# Designing a Minibinder Against a Streptomyces SCP Domain Protein

A histidine in a loop of the target, an SCP domain-containing protein from Streptomyces, meets side chains from two different strands of our 65-residue minibinder. Beside it, a target strand pairs with the binder's fourth strand through backbone hydrogen bonds. All structures and binding outcomes here are computed rather than measured.

Target sequence: MRQNGLRTTGLGGWMAAVMVAAALAPGAAARAAVPPSAAIGEQAEAAAAVRKPEINGFMTIVNKARADVGVLPLVWDDTLTAHARHWARLRVDDCGLIHSNSRYGENLAKGTSADFSMPDAARLWVEEKPDYDRAANSCVKGKPCLHYTQVVWRTSTRVGAAKVRCGNGWTYVVANFDPPGNWVGRRPY

Starting binder sequence: MEKLIKFLKIYFEYKKEYKTVIVDGKEHPASVEPVIDDNGDPLLLRHLKLDGGIEISPKIFFDVN

The predicted pose of the binder on its target:
């Protein structure tokens, strides 16, 4: 039995984290005239930020799932969102389905549709609910449920999330939860 | 020692039982990956490939104390 597996994890994550920050220097790349610096700043900010209606749609879905089981709503958190945004940017080359090694709870989703969104990700996660067996505190055999259990995790109080479109055409969504959920042996509610 | 044995037991059950998942009556590829978090504690990651070009993954924590 390989105990070293615990020490070799994160190597891929660490190596990926070093990538490409210089490749994203906007407006500096072309021999053509650079757009006005204010326009460049606005384009970079818009590309990095998820719009408010998308955030609201995401929060409506996750907090309805929590209300349906009598759990207090999550509060949107800027620190968790900044972490999620930073992590999403590190995956921008190919949307590799790679988790951060932080202590935050974390759900990932990626999709190839041009309009894959944070609400789409949230919907995929909460639609696992029928496959969570509350009495047994387990997923129905063969079925996924652990995105749902993190979303409704009673002691998680804050969430932040981000989205990025990647160079290979995929869209990547990451959500972070604090305190973390999905502790083996513990119940979400 | 007991915590590591407990972790490996759970990891191998996930690996054995979760090579696929069933969503909407169809089997899809799945995998499980052990990793170390920023505190040096073990985690499991579970990766799911679904139809329509969708992939999802949750993070799973262990109480090592």
């Amino acid at each position: 039995m390989r105990q070293n597996g615990l020490r070799t994890t994160g190597l891929g994550g660490w190596m990926a984290a070093v990538m490409v920050a210089a490749a994203l220097a906007p407006g500096a790349a072309a021999r053509a005239a650079v757009p006005p610096s204010a326009a460049i700043g606005e384009q970079a900010e818009a590309a990095a930020a998820v719009r408010k209606p998308e955030i609201n749609g995401f929060m409506t879905i996750v907090n309805k799932a929590r209300a349906d089981v009598g759990v207090l709503p999550l509060v949107w958190d800027d620190t968790l969102t900044a972490h999620a945004r930073h992590w999403a940017r590190l995956r921008v080359d190919d949307c590799g389905l790679i988790h951060s090694n932080s202590r935050y709870g974390e759900n990932l989703a990626k999709g190839t549709s041009a309009d894959f969104s944070m609400p789409d990700a949230a919907r995929l996660w909460v639609e696992e609910k029928p496959d969570y067996d509350r009495a047994a505190n387990s997923c129905v055999k063969g079925k996924p449920c652990l995105h749902y259990t993190q979303v409704v995790w009673r002691t998680s109080t804050r969430v932040g999330a981000a989205k990025v479109r990647c160079g290979n055409g995929w869209t990547y969504v990451v959500a972070n939860f604090d305190p973390p959920g999905n502790w083996v042996g513990r119940r979400p509610y | 020692m007991e915590k590591l044995i407990k972790f490996l037991k759970i990891y191998f059950e996930y690996k054995k039982e979760y090579k696929t998942v069933i969503v909407d009556g169809k089997e899809h590829p799945a995998s499980v990956e052990p990793v170390i978090d920023d505190n040096g504690d073990p985690l499991l990651l579970r990766h799911l490939k679904l139809d329509g070009g969708i992939e999802i993954s949750p993070k799973i924590f262990f109480d090592v104390n």

That histidine is H99. Below, residues numbered up to 65 belong to the binder and higher numbers to the target. Each variant is built on and compared with the incumbent, the best design so far, and its substitutions carry forward only if it takes that place.

## P58V

Binder P58, in the fourth strand, rests against target L146 and H147. P58V versus the incumbent: predicted to be much stronger. It becomes the new incumbent.

V58 keeps both contacts, and its backbone hydrogen bonds to H99 in place of the S57 backbone. Elsewhere, I54 reaches target L124 and K59 gains a hydrogen bond to S102. Valine suits a strand better than proline does, so it may help this segment settle, at least with these neighbors.

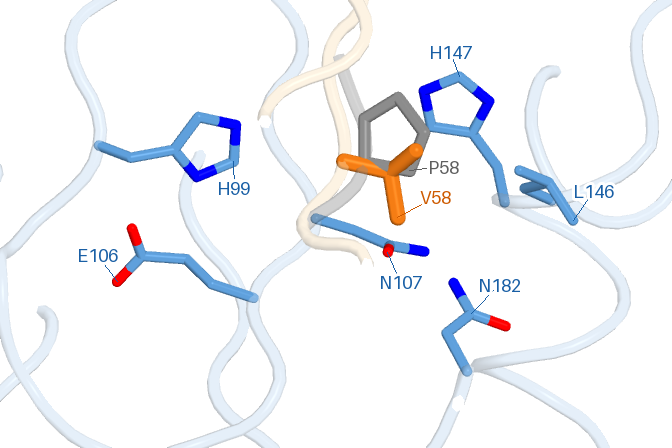
P58V near target H99, L146 and H147, with the old side chain gray, the new one orange and target residues blue. These views use one predicted model apiece and draw its polar contacts as dashes; the text counts only contacts that most of the models share.

## G53L + I56N

G53 makes a backbone hydrogen bond with target T112, while I56 lies against A109 and H147. The binder with G53L + I56N is predicted to underperform the incumbent by a wide margin.

No reliable pose emerges. Leucine may strain a loop that needs glycine, or asparagine may be too polar for the surface that isoleucine covered.

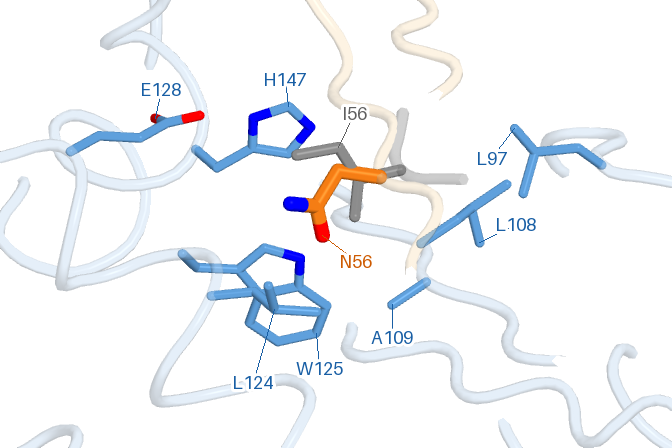
I56N, laid onto the earlier design's pose, near target A109, L124 and H147.

## V21Y + H47Y

V21, in the first strand, touches target P144, and H47, in the third, only grazes L97 and H99. The predicted effect of V21Y + H47Y on binding is strongly detrimental.

Y21 spreads across G142, K143 and P144, and Y47 settles against L97 and H99, but I54 loses L124. The larger rings may disturb the fit elsewhere. Added contact need not mean a better design.

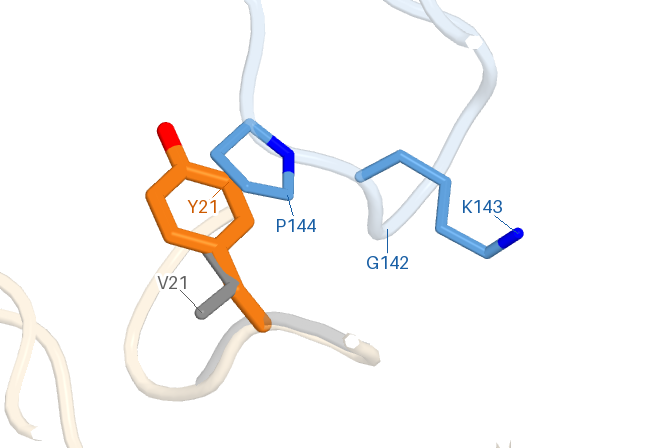
V21Y beside target G142, K143 and P144, with the old binder laid onto the new pose.

## G53S

G53 bonds to the backbone of target T112 from the loop entering the fourth strand. The binder with G53S is a much weaker predicted hit than the incumbent.

S53 keeps that bond and adds contact with T112, so the contacts do not explain the loss. Glycine can adopt backbone angles that other residues resist, and a need for those would also fit the G53L + I56N result.

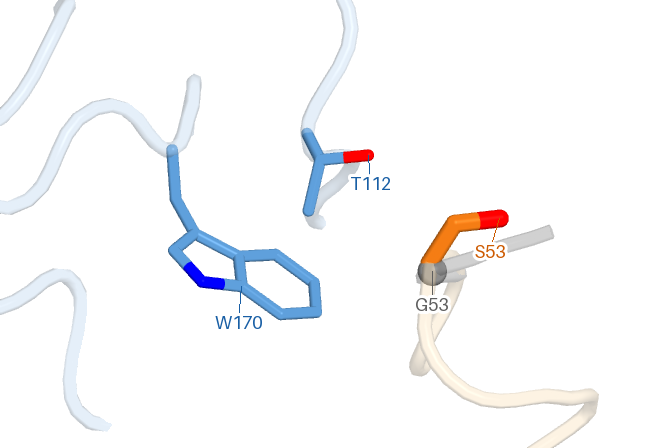
G53S beside target T112 and W170.

## I22T + K59F

I22 bonds to the backbone of target G142 and touches K143. K59 lies along H99 and E106, hydrogen bonding to the backbones of S100, S102 and Y104. In our computational screen, I22T + K59F is predicted to weaken binding greatly.

T22 preserves the old contacts. F59 keeps its own backbone bonds, but a phenyl ring cannot replace lysine's side-chain hydrogen bonds. Their loss is the likelier cause, although the substitutions are not separated.

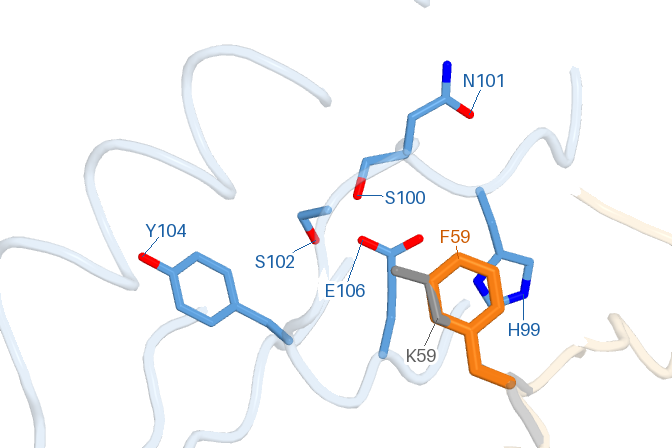
K59F among target H99, S100, S102, Y104 and E106.

## D38Q + I56M

Loop residue D38 has a backbone hydrogen bond with target N101, and I56 contacts A109 and H147. D38Q + I56M versus the incumbent: predicted to be about equivalent.

Q38 keeps the bond, while M56 retains its partners and extends to L124. Position 56 seems to accept another hydrophobic shape, with no evident reward for the longer reach.

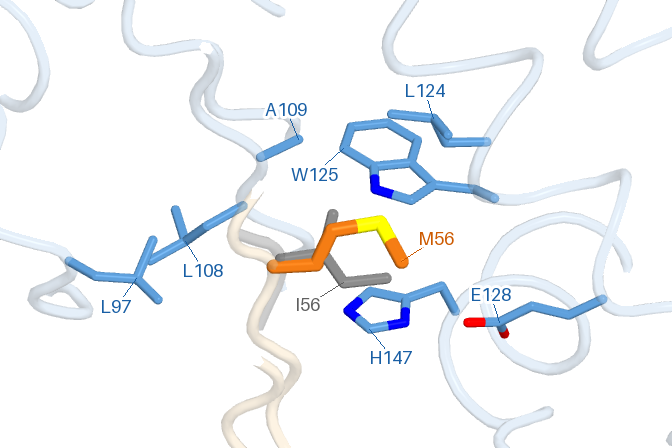
I56M near target A109, L124 and H147.

## E55D + I56L

E55 pairs with the backbone of target K110 and leans on K110 and W170, while I56 faces A109 and H147. The binder with E55D + I56L is expected to roughly match the incumbent.

The pose shifts, yet these contacts survive and L56 adds L124. Both substitutions conserve chemical character, which probably explains the tolerance.

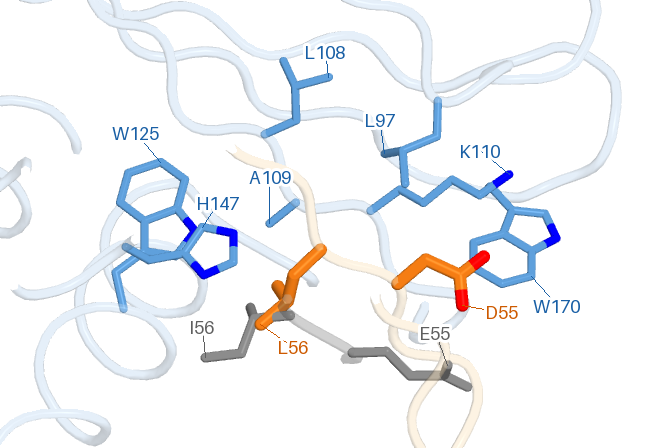
E55D + I56L with target A109, K110, H147 and W170.

## L48P + F62N

L48, in the third strand, touches target P144, and F62, ending the fourth, touches V184. The modelled effect of L48P + F62N on binding is severely detrimental.

The complex cannot be placed with confidence. Proline removes a backbone hydrogen bond donor and may disrupt the third strand, though the polar N62 could also contribute.

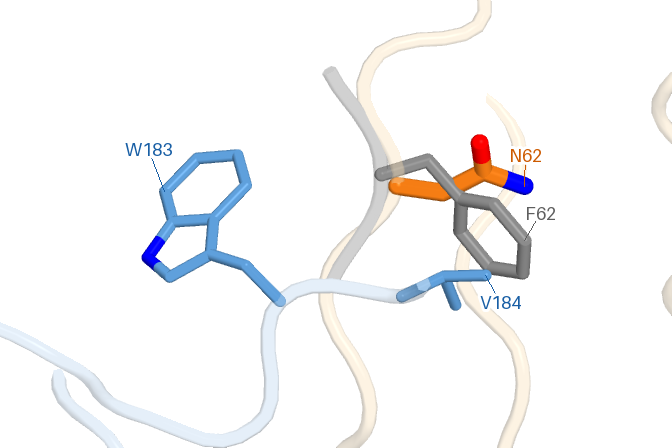
F62N near target W183 and V184.

## I22W + F62Y

I22 meets target G142 and K143, while F62 sits against V184. The binder with I22W + F62Y is predicted to be a hit comparable to the incumbent.

W22 gives up K143 but holds the backbone bond to G142, and Y62 still meets V184. The K143 contact therefore appears dispensable.

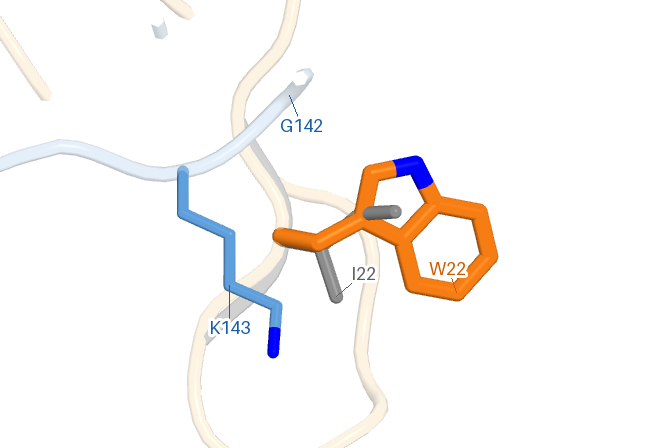
I22W beside target G142 and K143, with the old binder laid onto the new pose.

## D24K + D38K

Both aspartates lie in loops: D24 has no consistent target partner, and D38 bonds to target N101. In our computational screen, D24K + D38K is predicted to strengthen binding. Both lysines carry forward.

K24 forms a salt bridge with target E127, whereas K38 only brushes N101. Binder I10 and Y18 pick up V184 and G142, respectively. The salt bridge or the broader shift toward positive charge may help, but neither lysine can be credited alone.

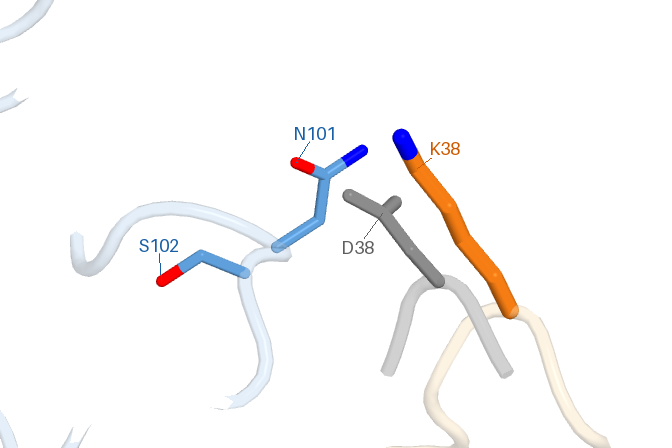
D38K beside target N101 and S102.

## R46L + F62V

R46, in the third strand, makes no lasting target contact, and F62 rests on target V184. R46L + F62V versus the incumbent: predicted to be stronger. This variant takes over.

L46 just reaches L146, and V62 skims W183 and V184, which hardly explains the gain. However, the binder's helix adds contacts, with Y14 against V184 and E17 bonding to the G142 backbone. The smaller side chains may let that helix approach more closely.

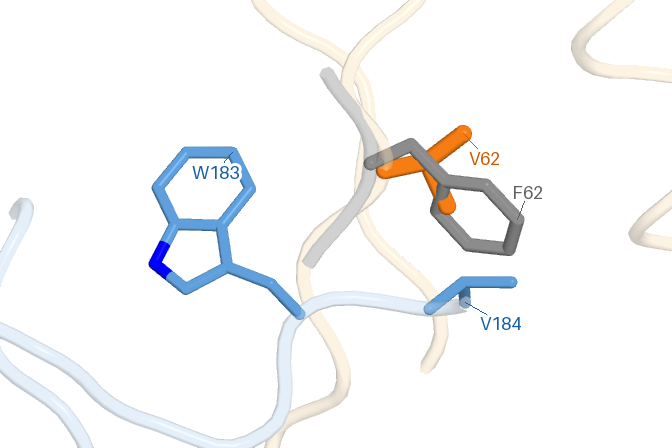
F62V beside target W183 and V184.

## D37L + I60S

D37, in the second strand, now only grazes target N101, while I60 contacts L146. The binder with D37L + I60S approximately matches the incumbent in predicted binding.

L37 rests against N101, and S60 has only faint contact with L146, N182 and V184. Either both side chains matter little, or a gain offsets a loss.

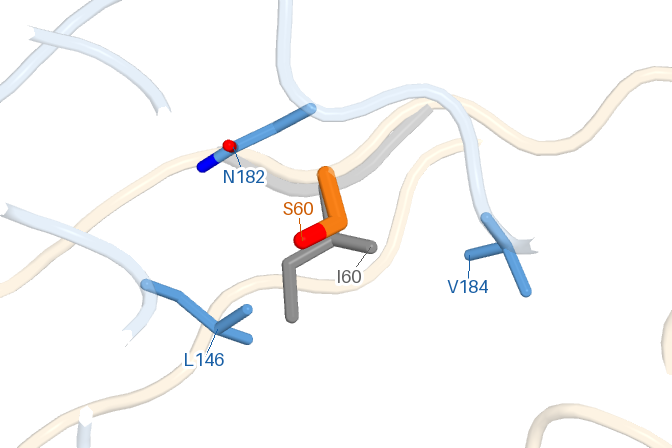
I60S near target L146, N182 and V184.

## L48H + I60L

L48 now touches target P144 and H147, and I60 touches L146. The computed effect of L48H + I60L on binding is essentially neutral.

H48 keeps only P144, while L60 covers L146, N182 and V184. Since neither less nor more contact at position 60 accompanies a clear change, it looks permissive.

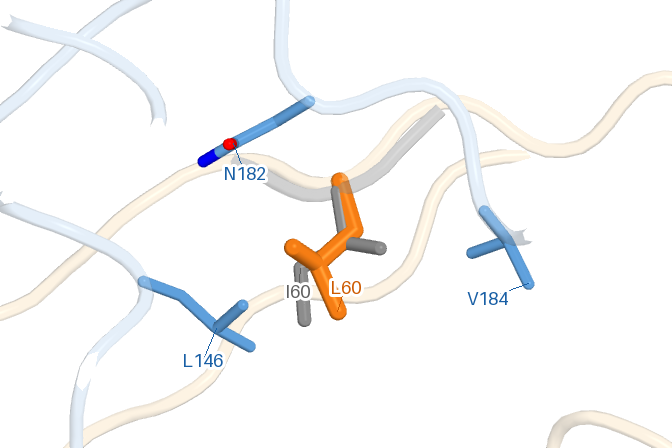
I60L near target L146, N182 and V184.

## E55Q + F61L

E55 lies against target K110 and W170. F61 nestles among R103, Y104, G105, P180 and W183, with backbone bonds to N182 and V184. The binder with E55Q + F61L is a predicted hit on a par with the incumbent.

Q55 keeps its contacts, suggesting that negative charge is unnecessary there. L61 loses R103 through G105 but retains P180, W183 and the backbone bonds, which may be enough.

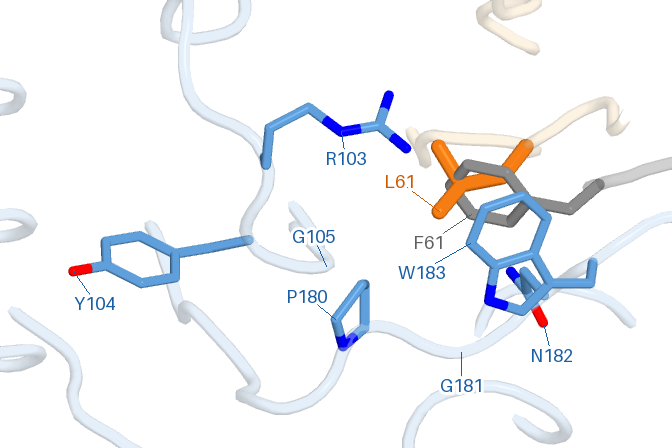
F61L among target R103, Y104, G105, P180 and W183.

## S57K + V58P

S57 touches target L97, H99 and L108, and hydrogen bonds to H99, L108 and H147. V58 bonds to H99 and contacts L146 and H147. In our computational screen, S57K + V58P is predicted to leave binding about unchanged.

K57 gains a hydrogen bond to the L97 backbone, and P58 keeps valine's contacts, including the H99 bond, although K59 loses some hydrogen bonding. Restoring proline might have been expected to cost much more. K57 may compensate, or the intervening substitutions may have made valine less important.

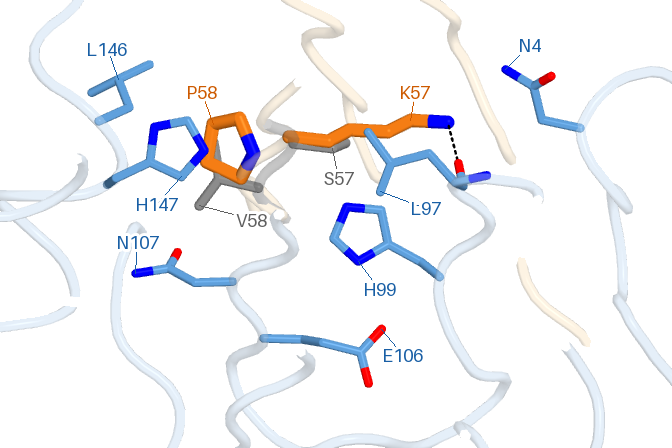
S57K + V58P with target L97, H99, L146 and H147.

## V21W + K59Q

V21 touches target P144, while K59 lies against H99 and bonds into the loop from S100 to Y104. V21W + K59Q versus the incumbent: predicted to be weaker.

W21 adds H147 as binder L48 loses it. Q59 still bonds to the S102 and Y104 backbones but loses S100 and H99. Neutral glutamine may only partly replace lysine, and a bulky ring at 21 may again be unwelcome.

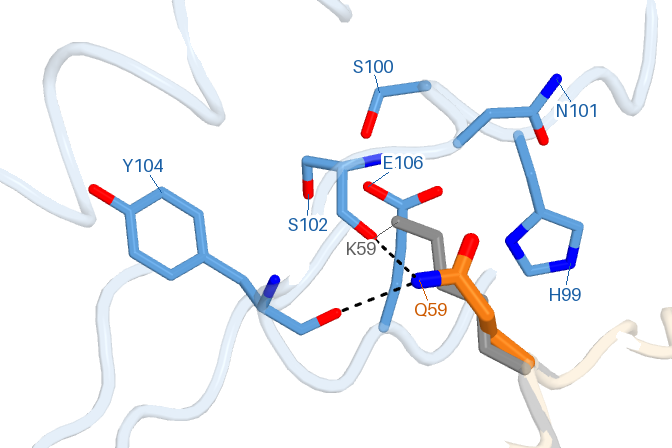
K59Q among target H99, S100, S102, Y104 and E106.

## Y18F + F61P

Loop residue Y18 lightly brushes target C139 and K143, and F61 occupies the patch around Y104, P180 and W183. The binder with Y18F + F61P is predicted to perform about as well as the incumbent.

F18 settles on C139. P61 contacts G181, N182 and W183, keeping the backbone bond to V184 but losing the one to N182. Neither that bond nor the ring at 61 seems essential, unless F18 makes up the difference.

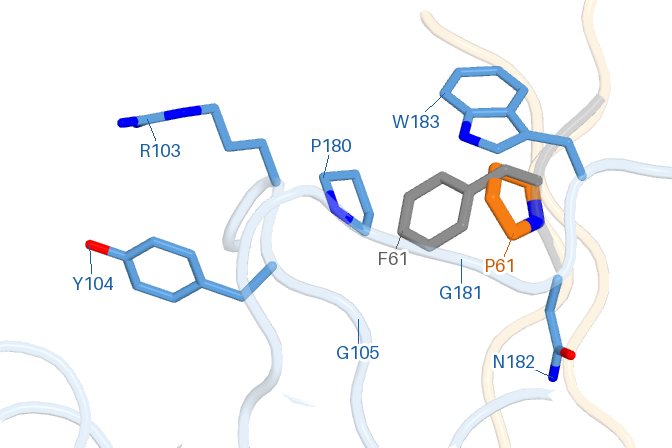
F61P near target P180, G181, N182 and W183.

## The design with P58V + D24K + D38K + R46L + F62V

The last incumbent is the best overall. Its modelled interface is confident, and it is predicted to bind far better than the start.

Final binder sequence: MEKLIKFLKIYFEYKKEYKTVIVKGKEHPASVEPVIDKNGDPLLLLHLKLDGGIEISVKIFVDVN

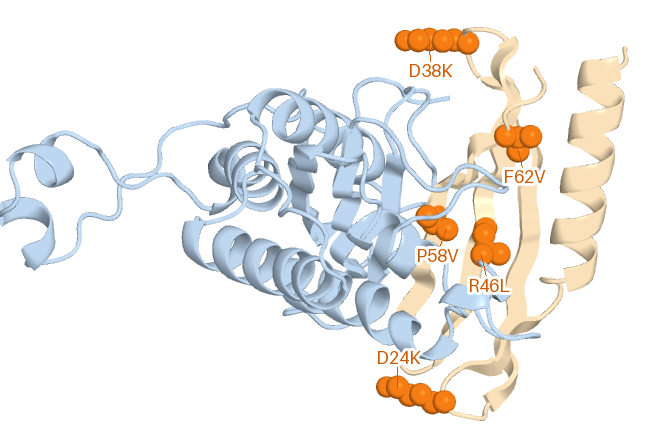
The final complex, with the target pale blue, the binder pale orange and side chains that differ from the start as orange spheres.

## What this target wants from a binder

The predictions favor a binder segment, residues 53 to 61, that forms backbone bonds with target T112, K110, L108, E106, N182 and V184. Along it, they favor glycine at 53, a hydrophobic side chain at 56, and lysine at 59 to hydrogen bond into the loop following H99. Valine at 58 gives the only gain isolated to one substitution, though proline is tolerated alongside K57 in a later background. Positions 55, 60 and 61 accept more variety.

Around this core, the predictions favor lysines at 24 and 38 together, and leucine at 46 paired with valine at 62. The K24 salt bridge to target E127 does not persist in the final model, so it remains a tentative explanation.

They argue against even a small side chain at 53. Other warnings come from paired substitutions and are less certain: large aromatics at 21, tyrosine at 47, proline at 48, asparagine at 56 or 62, and replacing the lysine at 59.